# Fitting a nanobody to an acidic, partly hydrophobic carrier domain

This site asks a binder to cover hydrocarbon side chains while accommodating the charged ones right beside them. Burying an isoleucine is usually favorable, but stripping water from a neighboring carboxylate is costly unless something replaces it. The target is a carrier domain-containing protein from Bacillales, possibly just one domain of it, and the binder is a nanobody (VHH).

Target sequence: MKIDDIESLEEYLKKTINHILERSLENTGYQNLTSDGLDSLMIVSLVVTLEEDLGISFSDDHLMIDNFDNIDNIIKVLINYYGVLNLNEI

Starting binder: DVQLQASGGGSVQAGGSLRLSCVASQNIGSMYLLGWYRQVPGSQRERVALIFFEQITYAGSVEGRFTISRDNAKNSIYLQMNNLKPEDSAVYYCRANRSGSYWGQGTQVTVSS

The predicted pose of the binder on its target:
């Protein structure tokens, strides 16, 4: 897949989150994922999926639930620590 | 759904200043990305300035001359543009992101030599 701007990153993450949570693509709630049913096992699945699809390897320091509780924090971690997008190119 | 209203554009002589404003219909404190872009007809829209969480970046061509800022109490984003050049002439668009991208309608800036 090609992620070359913030819009494609958001679209990719929404699809991935909905798949992990086993919910429809029409769901628009991404700001309280643990309230929406994201548990520790699903976070492992999400992490593995992100690592495979994006070609990254998460540091243990970033594997805390707060980093995965909402899509904004996932975006922050991916851009700031793993360079998934360059801020000068978004 | 967030609506953005851009204003403050106009005509100015080279070396002059303008301040652009963008008022959001919802709380901008929850937006992870705020920014200003510009577009000349026939070209792609280009980044001018962004606030990404705590980080601010500028296009190299405007660094030192333009300053992006925000006022969460007024739900407003600003672009202070100093020492304007004819090359800065464009339609300027504000942008905000939270689970989607929202764009202002644009405000024209025209800088004459």
């Amino acid at each position: 897949m090609k992620i070359d701007d913030i819009e494609s990153l958001e679209e990719y993450l929404k699809k991935t989150i909905n798949h992990i949570l086993e919910r429809s693509l029409e769901n628009t709630g991404y700001q309280n994922l643990t309230s929406d049913g994201l548990d520790s096992l699903m976070i492992v699945s999400l992490v593995v999926t992100l690592e495979e699809d994006l070609g990254i390897s998460f540091s243990d320091d970033h594997l805390m639930i707060d980093n995965f509780d909402n899509i904004d924090n996932i975006i922050k971690v991916l851009i700031n620590y793993y360079g998934v997008l360059n801020l000068n190119e978004i | 759904d967030v609506q953005l209203q851009a204003s403050g554009g106009g005509s100015v002589q080279a070396g002059g200043s303008l301040r652009l404003s963008c008022v959001a219909s919802q709380n901008i404190g929850s937006m992870y990305l705020l920014g200003w872009y510009r577009q000349v007809p026939g070209s792609q829209r280009e980044r001018v300035a962004l606030i990404f969480f705590e980080q601010i970046t500028y296009a190299g061509s405007v660094e030192g001359r333009f300053t992006i800022s925000r006022d969460n109490a007024k739900n407003s984003i600003y672009l202070q543009m100093n020492n304007l050049k004819p090359e800065d002439s464009a339609v300027y668009y504000c942008r905000a992101n939270r689970s989607g991208s929202y764009w202002g309608q644009g405000t024209q800036v025209t800088v004459s030599s």

Numbering is sequential along each chain and follows no antibody scheme. The target's helices present Ile6, Ile75 and Ile79 among Glu7, Glu10, Lys14, Asp72 and Lys76, with Leu87, Asn88 and Ile90 in its C-terminal loop.

All structures and binding outcomes here are computed, and none comes from an assay. Each trial edits the best design so far, which I call the template.

## CDR3 and CDR2 against the helices

The first trial, N97V in CDR3, is predicted to enhance affinity. Asn97 only grazes the target's Ile6 and Glu10, whereas valine packs against Ile6, plausibly a better partner for a hydrocarbon than for an amide. Other contacts shift too. The binder's Arg98 leaves target Gln31 for a salt bridge with Asp72, and its Ser99 gains a backbone hydrogen bond to Glu10. Its Leu33 replaces Leu50 against target Ile90, and its Tyr32 comes off Asp72. Val97 joins the template.

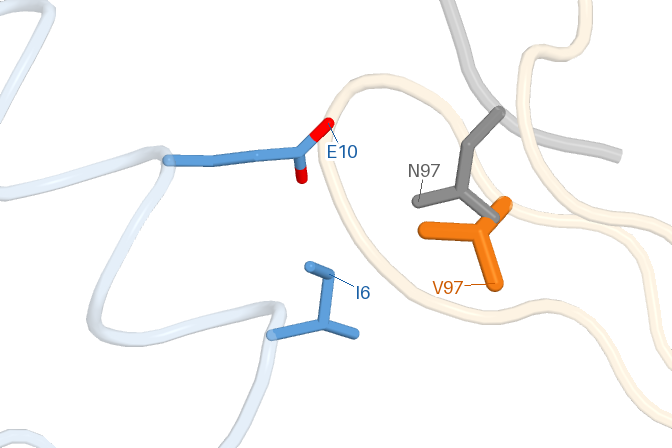
N97V beside target Ile6 and Glu10, with the old side chain gray, the new one orange and target residues blue. Here and below, any dashes link polar atoms that lie close in one sampled model; the text counts only contacts that most of the models share.

With F53M in CDR2, the binder is modelled as engaging the target far less tightly than the template does. Phe53 lies against the target's Asp72 and Lys76, and the methionine variant finds no reliable binding mode. A flexible chain probably cannot replace the broad, rigid face of a ring, so Phe53 stays.

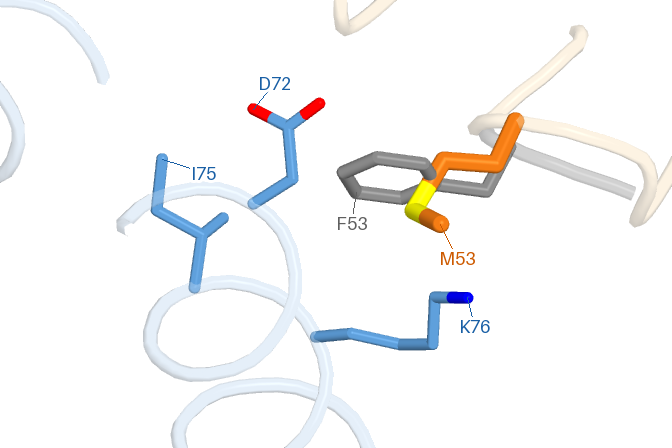
F53M laid onto the earlier design's pose, with target Asp72, Ile75 and Lys76.

For S99G in CDR3, predicted binding is enhanced. Serine hydrogen-bonds to the target's Lys14 and, through its backbone, to Glu10. Glycine keeps only the Glu10 bond, so the contacts don't explain the gain. Perhaps this stretch of loop benefits from less bulk or more backbone freedom. Gly99 is carried forward.

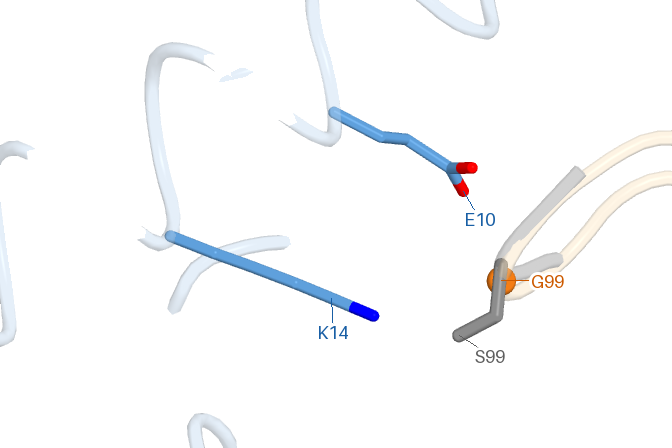
S99G with target Glu10 and Lys14.

The F52Y variant, in CDR2, is expected to bind far less tightly than the template. Phe52 nestles among the target's Ile75, Lys76, Ile79 and Leu87, and with tyrosine the complex can no longer be placed with confidence. The added hydroxyl may crowd this largely nonpolar spot or be buried without a partner. The edit is dropped.

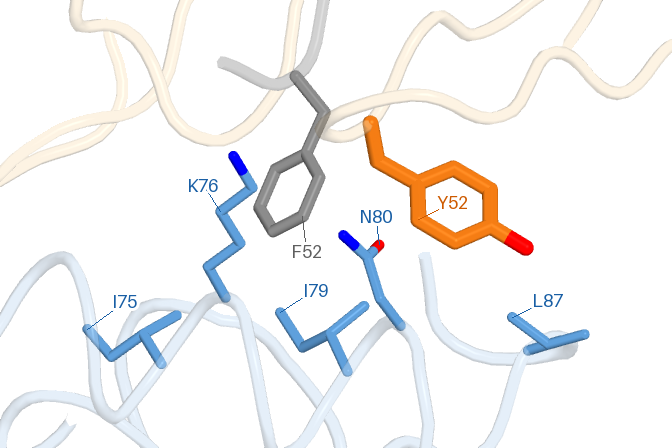
F52Y among target Ile75, Lys76, Ile79, Asn80 and Leu87.

G100T in CDR3 is computed to be affinity-neutral. Gly100 makes a backbone hydrogen bond to the target's Glu10, while threonine loses it and just brushes Glu7. That bond seems dispensable, but nothing is gained, and the template keeps glycine.

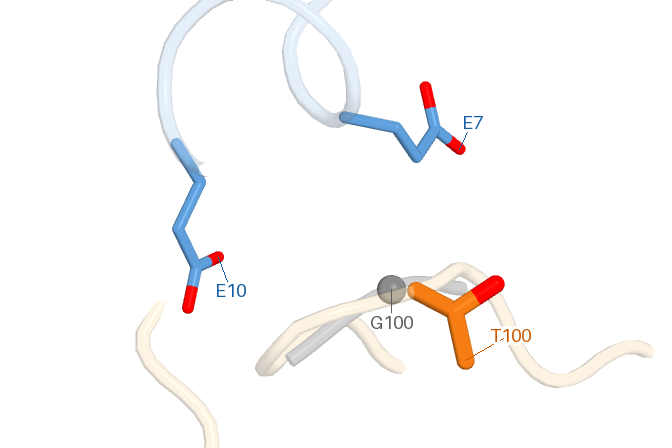
G100T near target Glu7 and Glu10.

A binder bearing E54N in CDR2 is predicted to hold the target far less tightly. Glu54 forms a salt bridge with the target's Lys76, and asparagine makes no lasting contact. The edit both shortens the side chain and removes its charge, so this trial alone cannot say which matters. Glu54 remains.

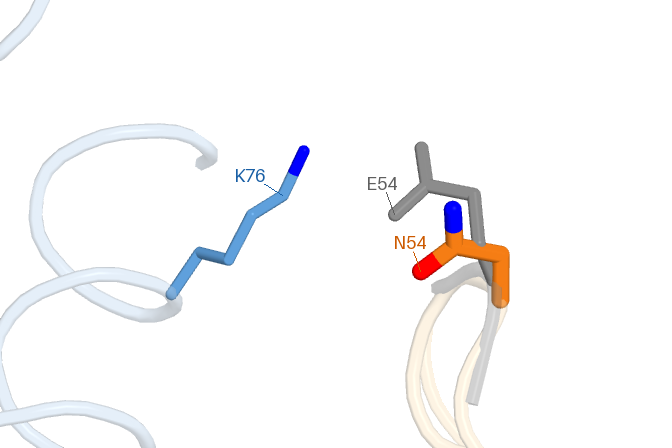
E54N opposite target Lys76.

## Around Ile6, Glu10 and Ile75

With Y32P in CDR1, modelled binding is roughly preserved. Tyr32 rests on the target's Ile6, Glu10 and Ile75 and hydrogen-bonds to Glu10, whereas proline touches only Ile6. Elsewhere the binder's Leu33 and Phe52 reach Ile6 and its Arg95 gains a salt bridge to Asp5, though Gly100 loses its Glu10 bond. These shifts may offset the missing ring. The template is unchanged.

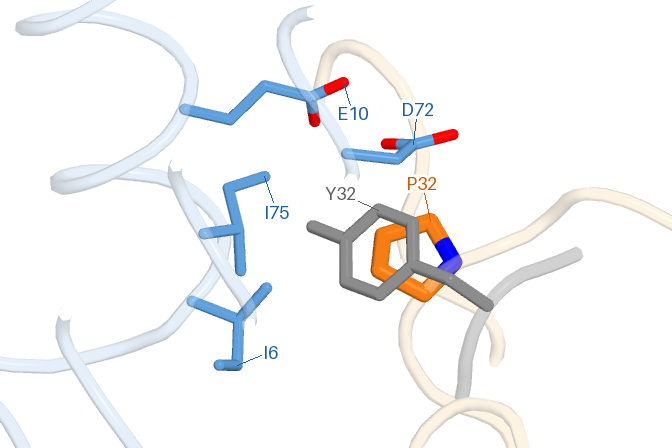
Y32P with target Ile6, Glu10, Asp72 and Ile75.

The S101M variant, in CDR3, is computed to bind far more weakly than the template. Ser101 hydrogen-bonds to the target's Glu7, and methionine leaves the binder without a dependable pose. The longer side chain may not fit so close to the helix, and it offers the carboxylate no donor. Serine stays.

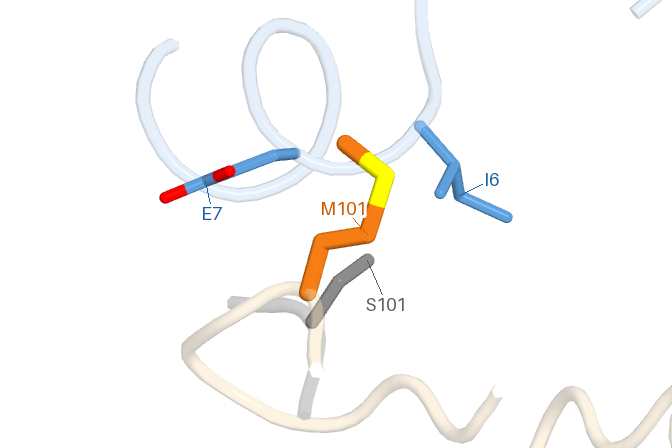
S101M beside target Ile6 and Glu7.

F52L is predicted to reduce affinity sharply. The template's ring spans the target's Ile75, Lys76, Ile79 and Leu87, while the leucine variant yields no convincing complex. Taken with tyrosine, this suggests that hydrophobicity or aromaticity alone is not enough and that the spot suits phenylalanine's particular shape. Phe52 is retained.

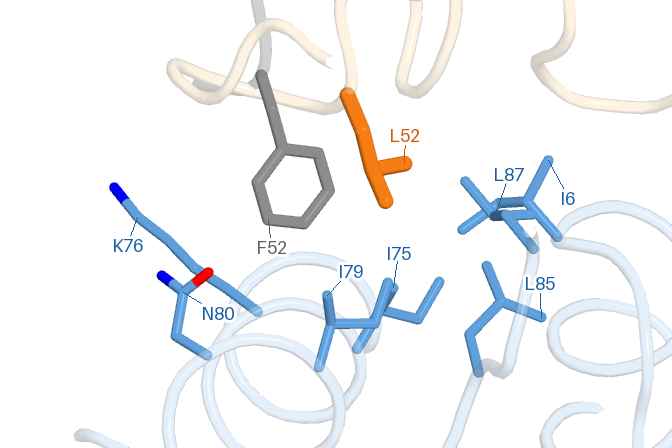
F52L with target Ile6, Ile75, Lys76, Ile79 and Leu87 among the residues drawn.

The binder carrying G99R is expected to engage far less tightly than the template. Gly99 bonds to the target's Glu10 through its backbone, and with arginine the docking becomes uncertain. An acidic neighbor does not guarantee a home for a positive charge, and the target's Lys14 is also close. The order of glycine, then serine, then arginine suggests that smaller is better here. Gly99 stays.

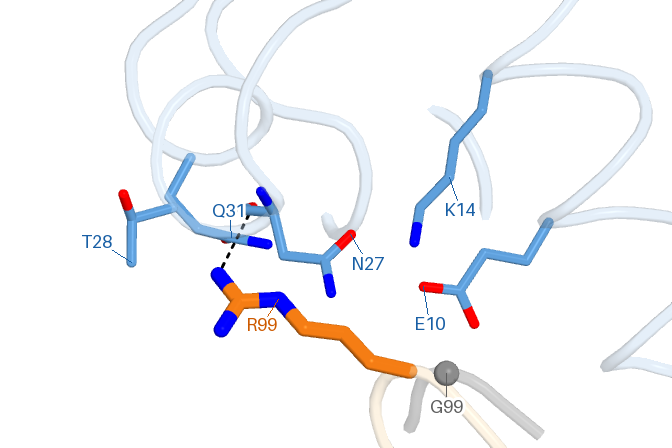
G99R near target Glu10, Lys14, Asn27, Thr28 and Gln31.

## Around Asp72

For F53G, predicted binding is greatly diminished. The edit removes the whole side chain that lies on the target's Asp72 and Lys76, and no trustworthy pose results. Glycine may also loosen CDR2, but together with methionine the result points to a need for the ring. The edit is discarded.

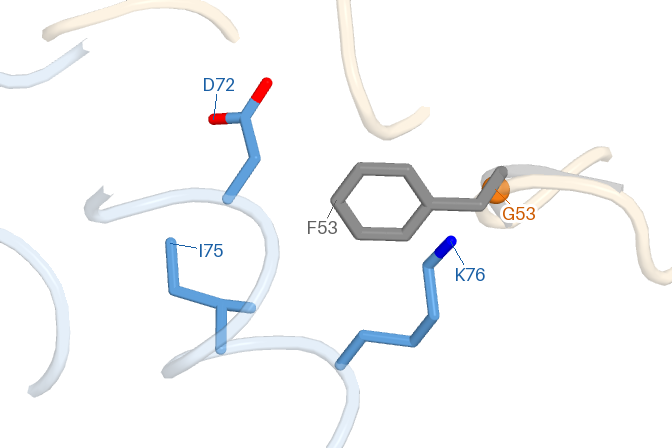
F53G overlaid on the earlier design's pose, with target Asp72, Ile75 and Lys76.

The R98Y variant, in CDR3, is modelled as binding far less tightly than the template. Arg98 makes a salt bridge to the target's Asp72, while tyrosine settles on no target residue. A long, positively charged side chain probably suits this acidic surface in a way that a neutral ring cannot. Arg98 is kept.

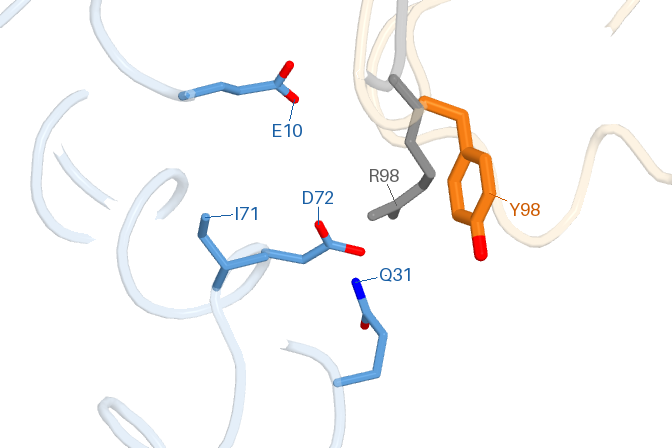
R98Y with target Glu10, Gln31, Ile71 and Asp72.

F53Y comes out affinity-neutral in the prediction. Tyrosine keeps phenylalanine's packing on the target's Asp72 and Lys76, reaches Ile75 and hydrogen-bonds to Asp72. The binder's Ser101 also packs against Glu7, while Gly100 loses its Glu10 bond. Unlike position 52, this one tolerates a hydroxyl, probably because a polar partner is at hand. With no net gain, the template keeps Phe53.

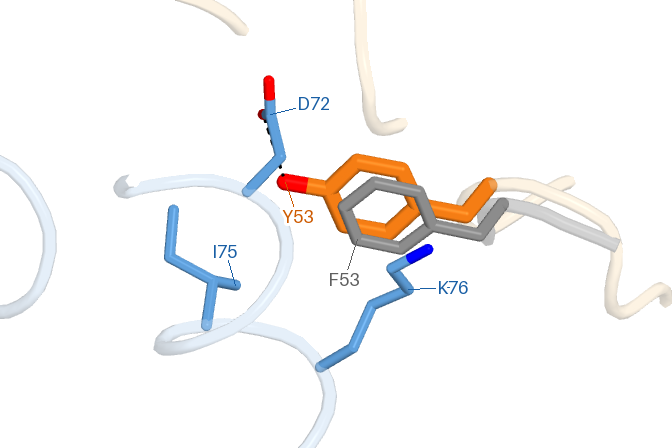
F53Y against target Asp72, Ile75 and Lys76.

## Around Glu7

With S101R, the binder is predicted to grip the target far less tightly. Serine's hydrogen bond to the target's Glu7 gives way to a complex with no well-defined arrangement, although arginine could in principle pair with that acid. Since methionine also fares badly, size is the likeliest common cause. Ser101 remains.

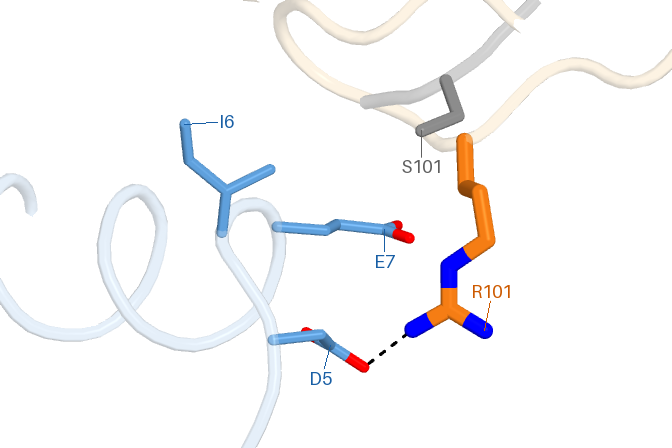
S101R beside target Asp5, Ile6 and Glu7.

For R95S in CDR3, computed binding is severely diminished. Arg95 forms a salt bridge with the target's Glu7, and the serine variant has no reliable placement. A short hydroxyl presumably supplies neither the reach nor the charge, and the edit is not kept.

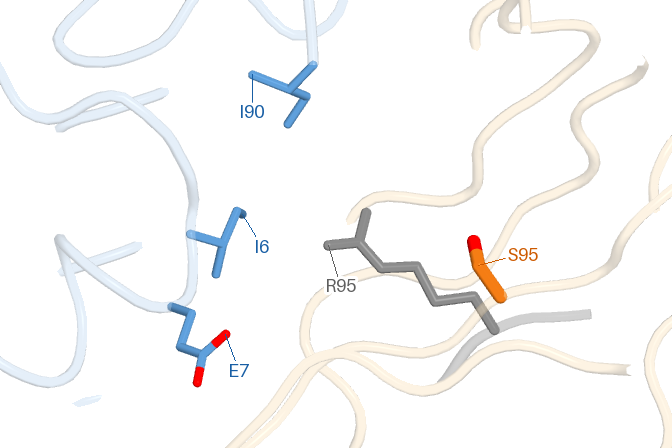
R95S with target Ile6, Glu7 and Ile90.

The R95L variant is expected to bind far more weakly than the template. Leucine offers more bulk than serine but cannot replace the salt bridge to the target's Glu7, and again no credible pose emerges. With a small polar residue and a hydrophobic one both failing, arginine's long reach and charge look important. Arg95 stays.

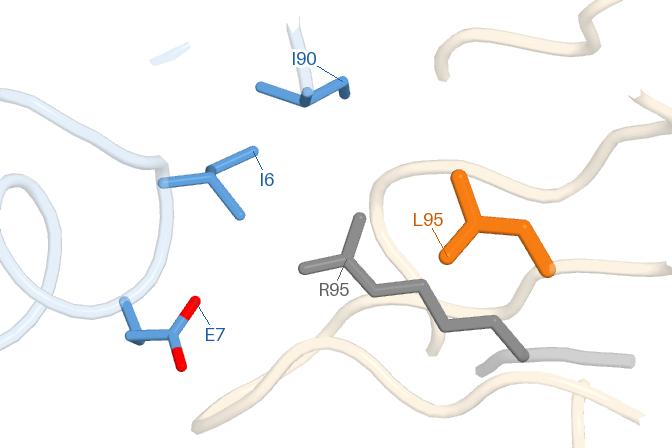
R95L with target Ile6, Glu7 and Ile90.

## Lys76 and the patch facing CDR1

E54D is predicted to be affinity-neutral. The shorter aspartate loses Glu54's salt bridge to the target's Lys76 and makes no persistent contact, so the bridge itself cannot be essential. Asparagine is nearly the same size and does far worse, which suggests that the negative charge matters, perhaps acting at a distance. The template keeps Glu54.

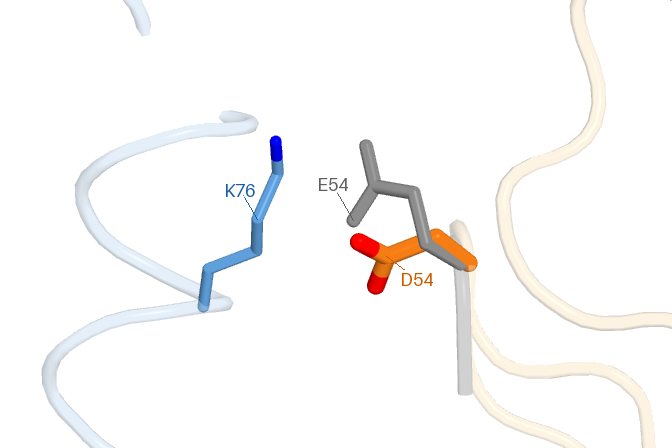
E54D opposite target Lys76.

The binder bearing Y32N is modelled as engaging far less tightly than the template. Tyrosine covers the target's Ile6, Glu10 and Ile75, and with asparagine the binding mode is no longer clear. Because proline is tolerated without a ring of tyrosine's size or a bond to Glu10, the likely trouble is a polar amide facing the isoleucines. The edit is dropped.

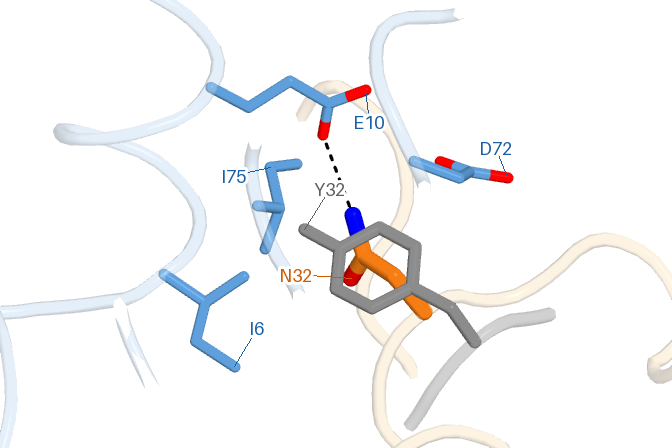
Y32N with target Ile6, Glu10, Asp72 and Ile75.

For Y32I, predicted binding is enhanced. Isoleucine keeps tyrosine's packing on the target's Ile6, Glu10 and Ile75 while giving up the hydrogen bond to Glu10. The binder's Arg98 now forms a salt bridge with Glu10, its Arg95 forms one with Asp5, and its Val97 packs against Glu7. Its Gly100 and Ser101 lose their hydrogen bonds to Glu10 and Glu7, respectively. A compact hydrocarbon may cover the isoleucines while leaving Glu10 free for a charged partner. Ile32 joins the template.

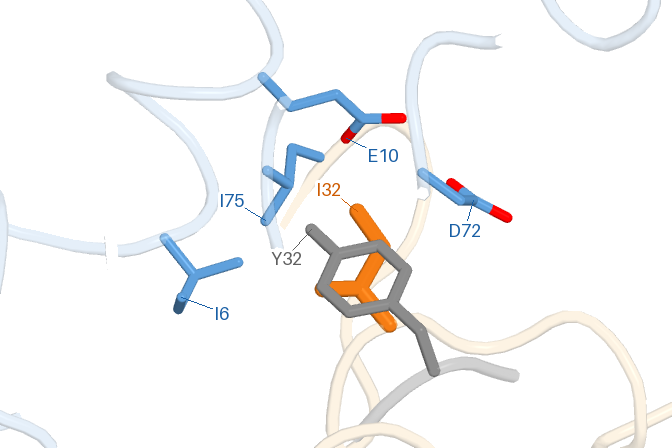
Y32I with target Ile6, Glu10, Asp72 and Ile75.

## What this target wants from a binder

The best design overall is Y32I/N97V/S99G. It has a confidently modelled interface and is predicted to bind far better than the starting nanobody.

Final binder: DVQLQASGGGSVQAGGSLRLSCVASQNIGSMILLGWYRQVPGSQRERVALIFFEQITYAGSVEGRFTISRDNAKNSIYLQMNNLKPEDSAVYYCRAVRGGSYWGQGTQVTVSS

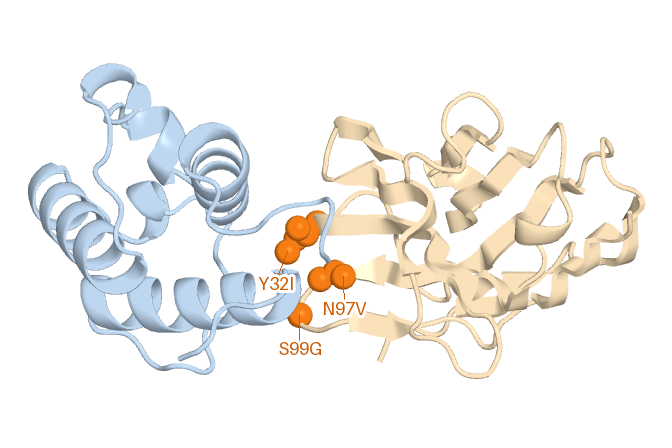
The whole final complex, with the target pale blue, the binder pale orange and side chains that differ from the start as orange spheres.

The predictions favor well-fitted nonpolar side chains over the target's isoleucines. That means binder Ile32 against Ile6 and Ile75, Val97 against Ile6, and Phe52 reaching across Ile6, Ile75, Ile79 and Leu87. Binder position 53 does best with an aromatic ring, either phenylalanine or tyrosine, over the target's Asp72 and Lys76.

They also favor charge in specific places: binder Arg95 toward the target's Asp5 and Glu7, Arg98 toward Glu10 and Asp72, and an acid at binder position 54, even without a steady salt bridge. In CDR3, glycine is preferred at 99 and a small residue at 101, while 100 accepts threonine. The binder's Tyr37, Arg47 and Gln55 contact target Ile90, Asn88 and Asn80, respectively, but no trial tests their importance.

The changes to avoid, on these predictions, are asparagine at binder position 32, tyrosine or leucine at 52, losing the ring at 53, neutralizing 54, 95 or 98, and long side chains at 99 or 101. Extra hydrogen bonds are a poor guide here, since the S99G and Y32I edits each give one up and still improve predicted binding.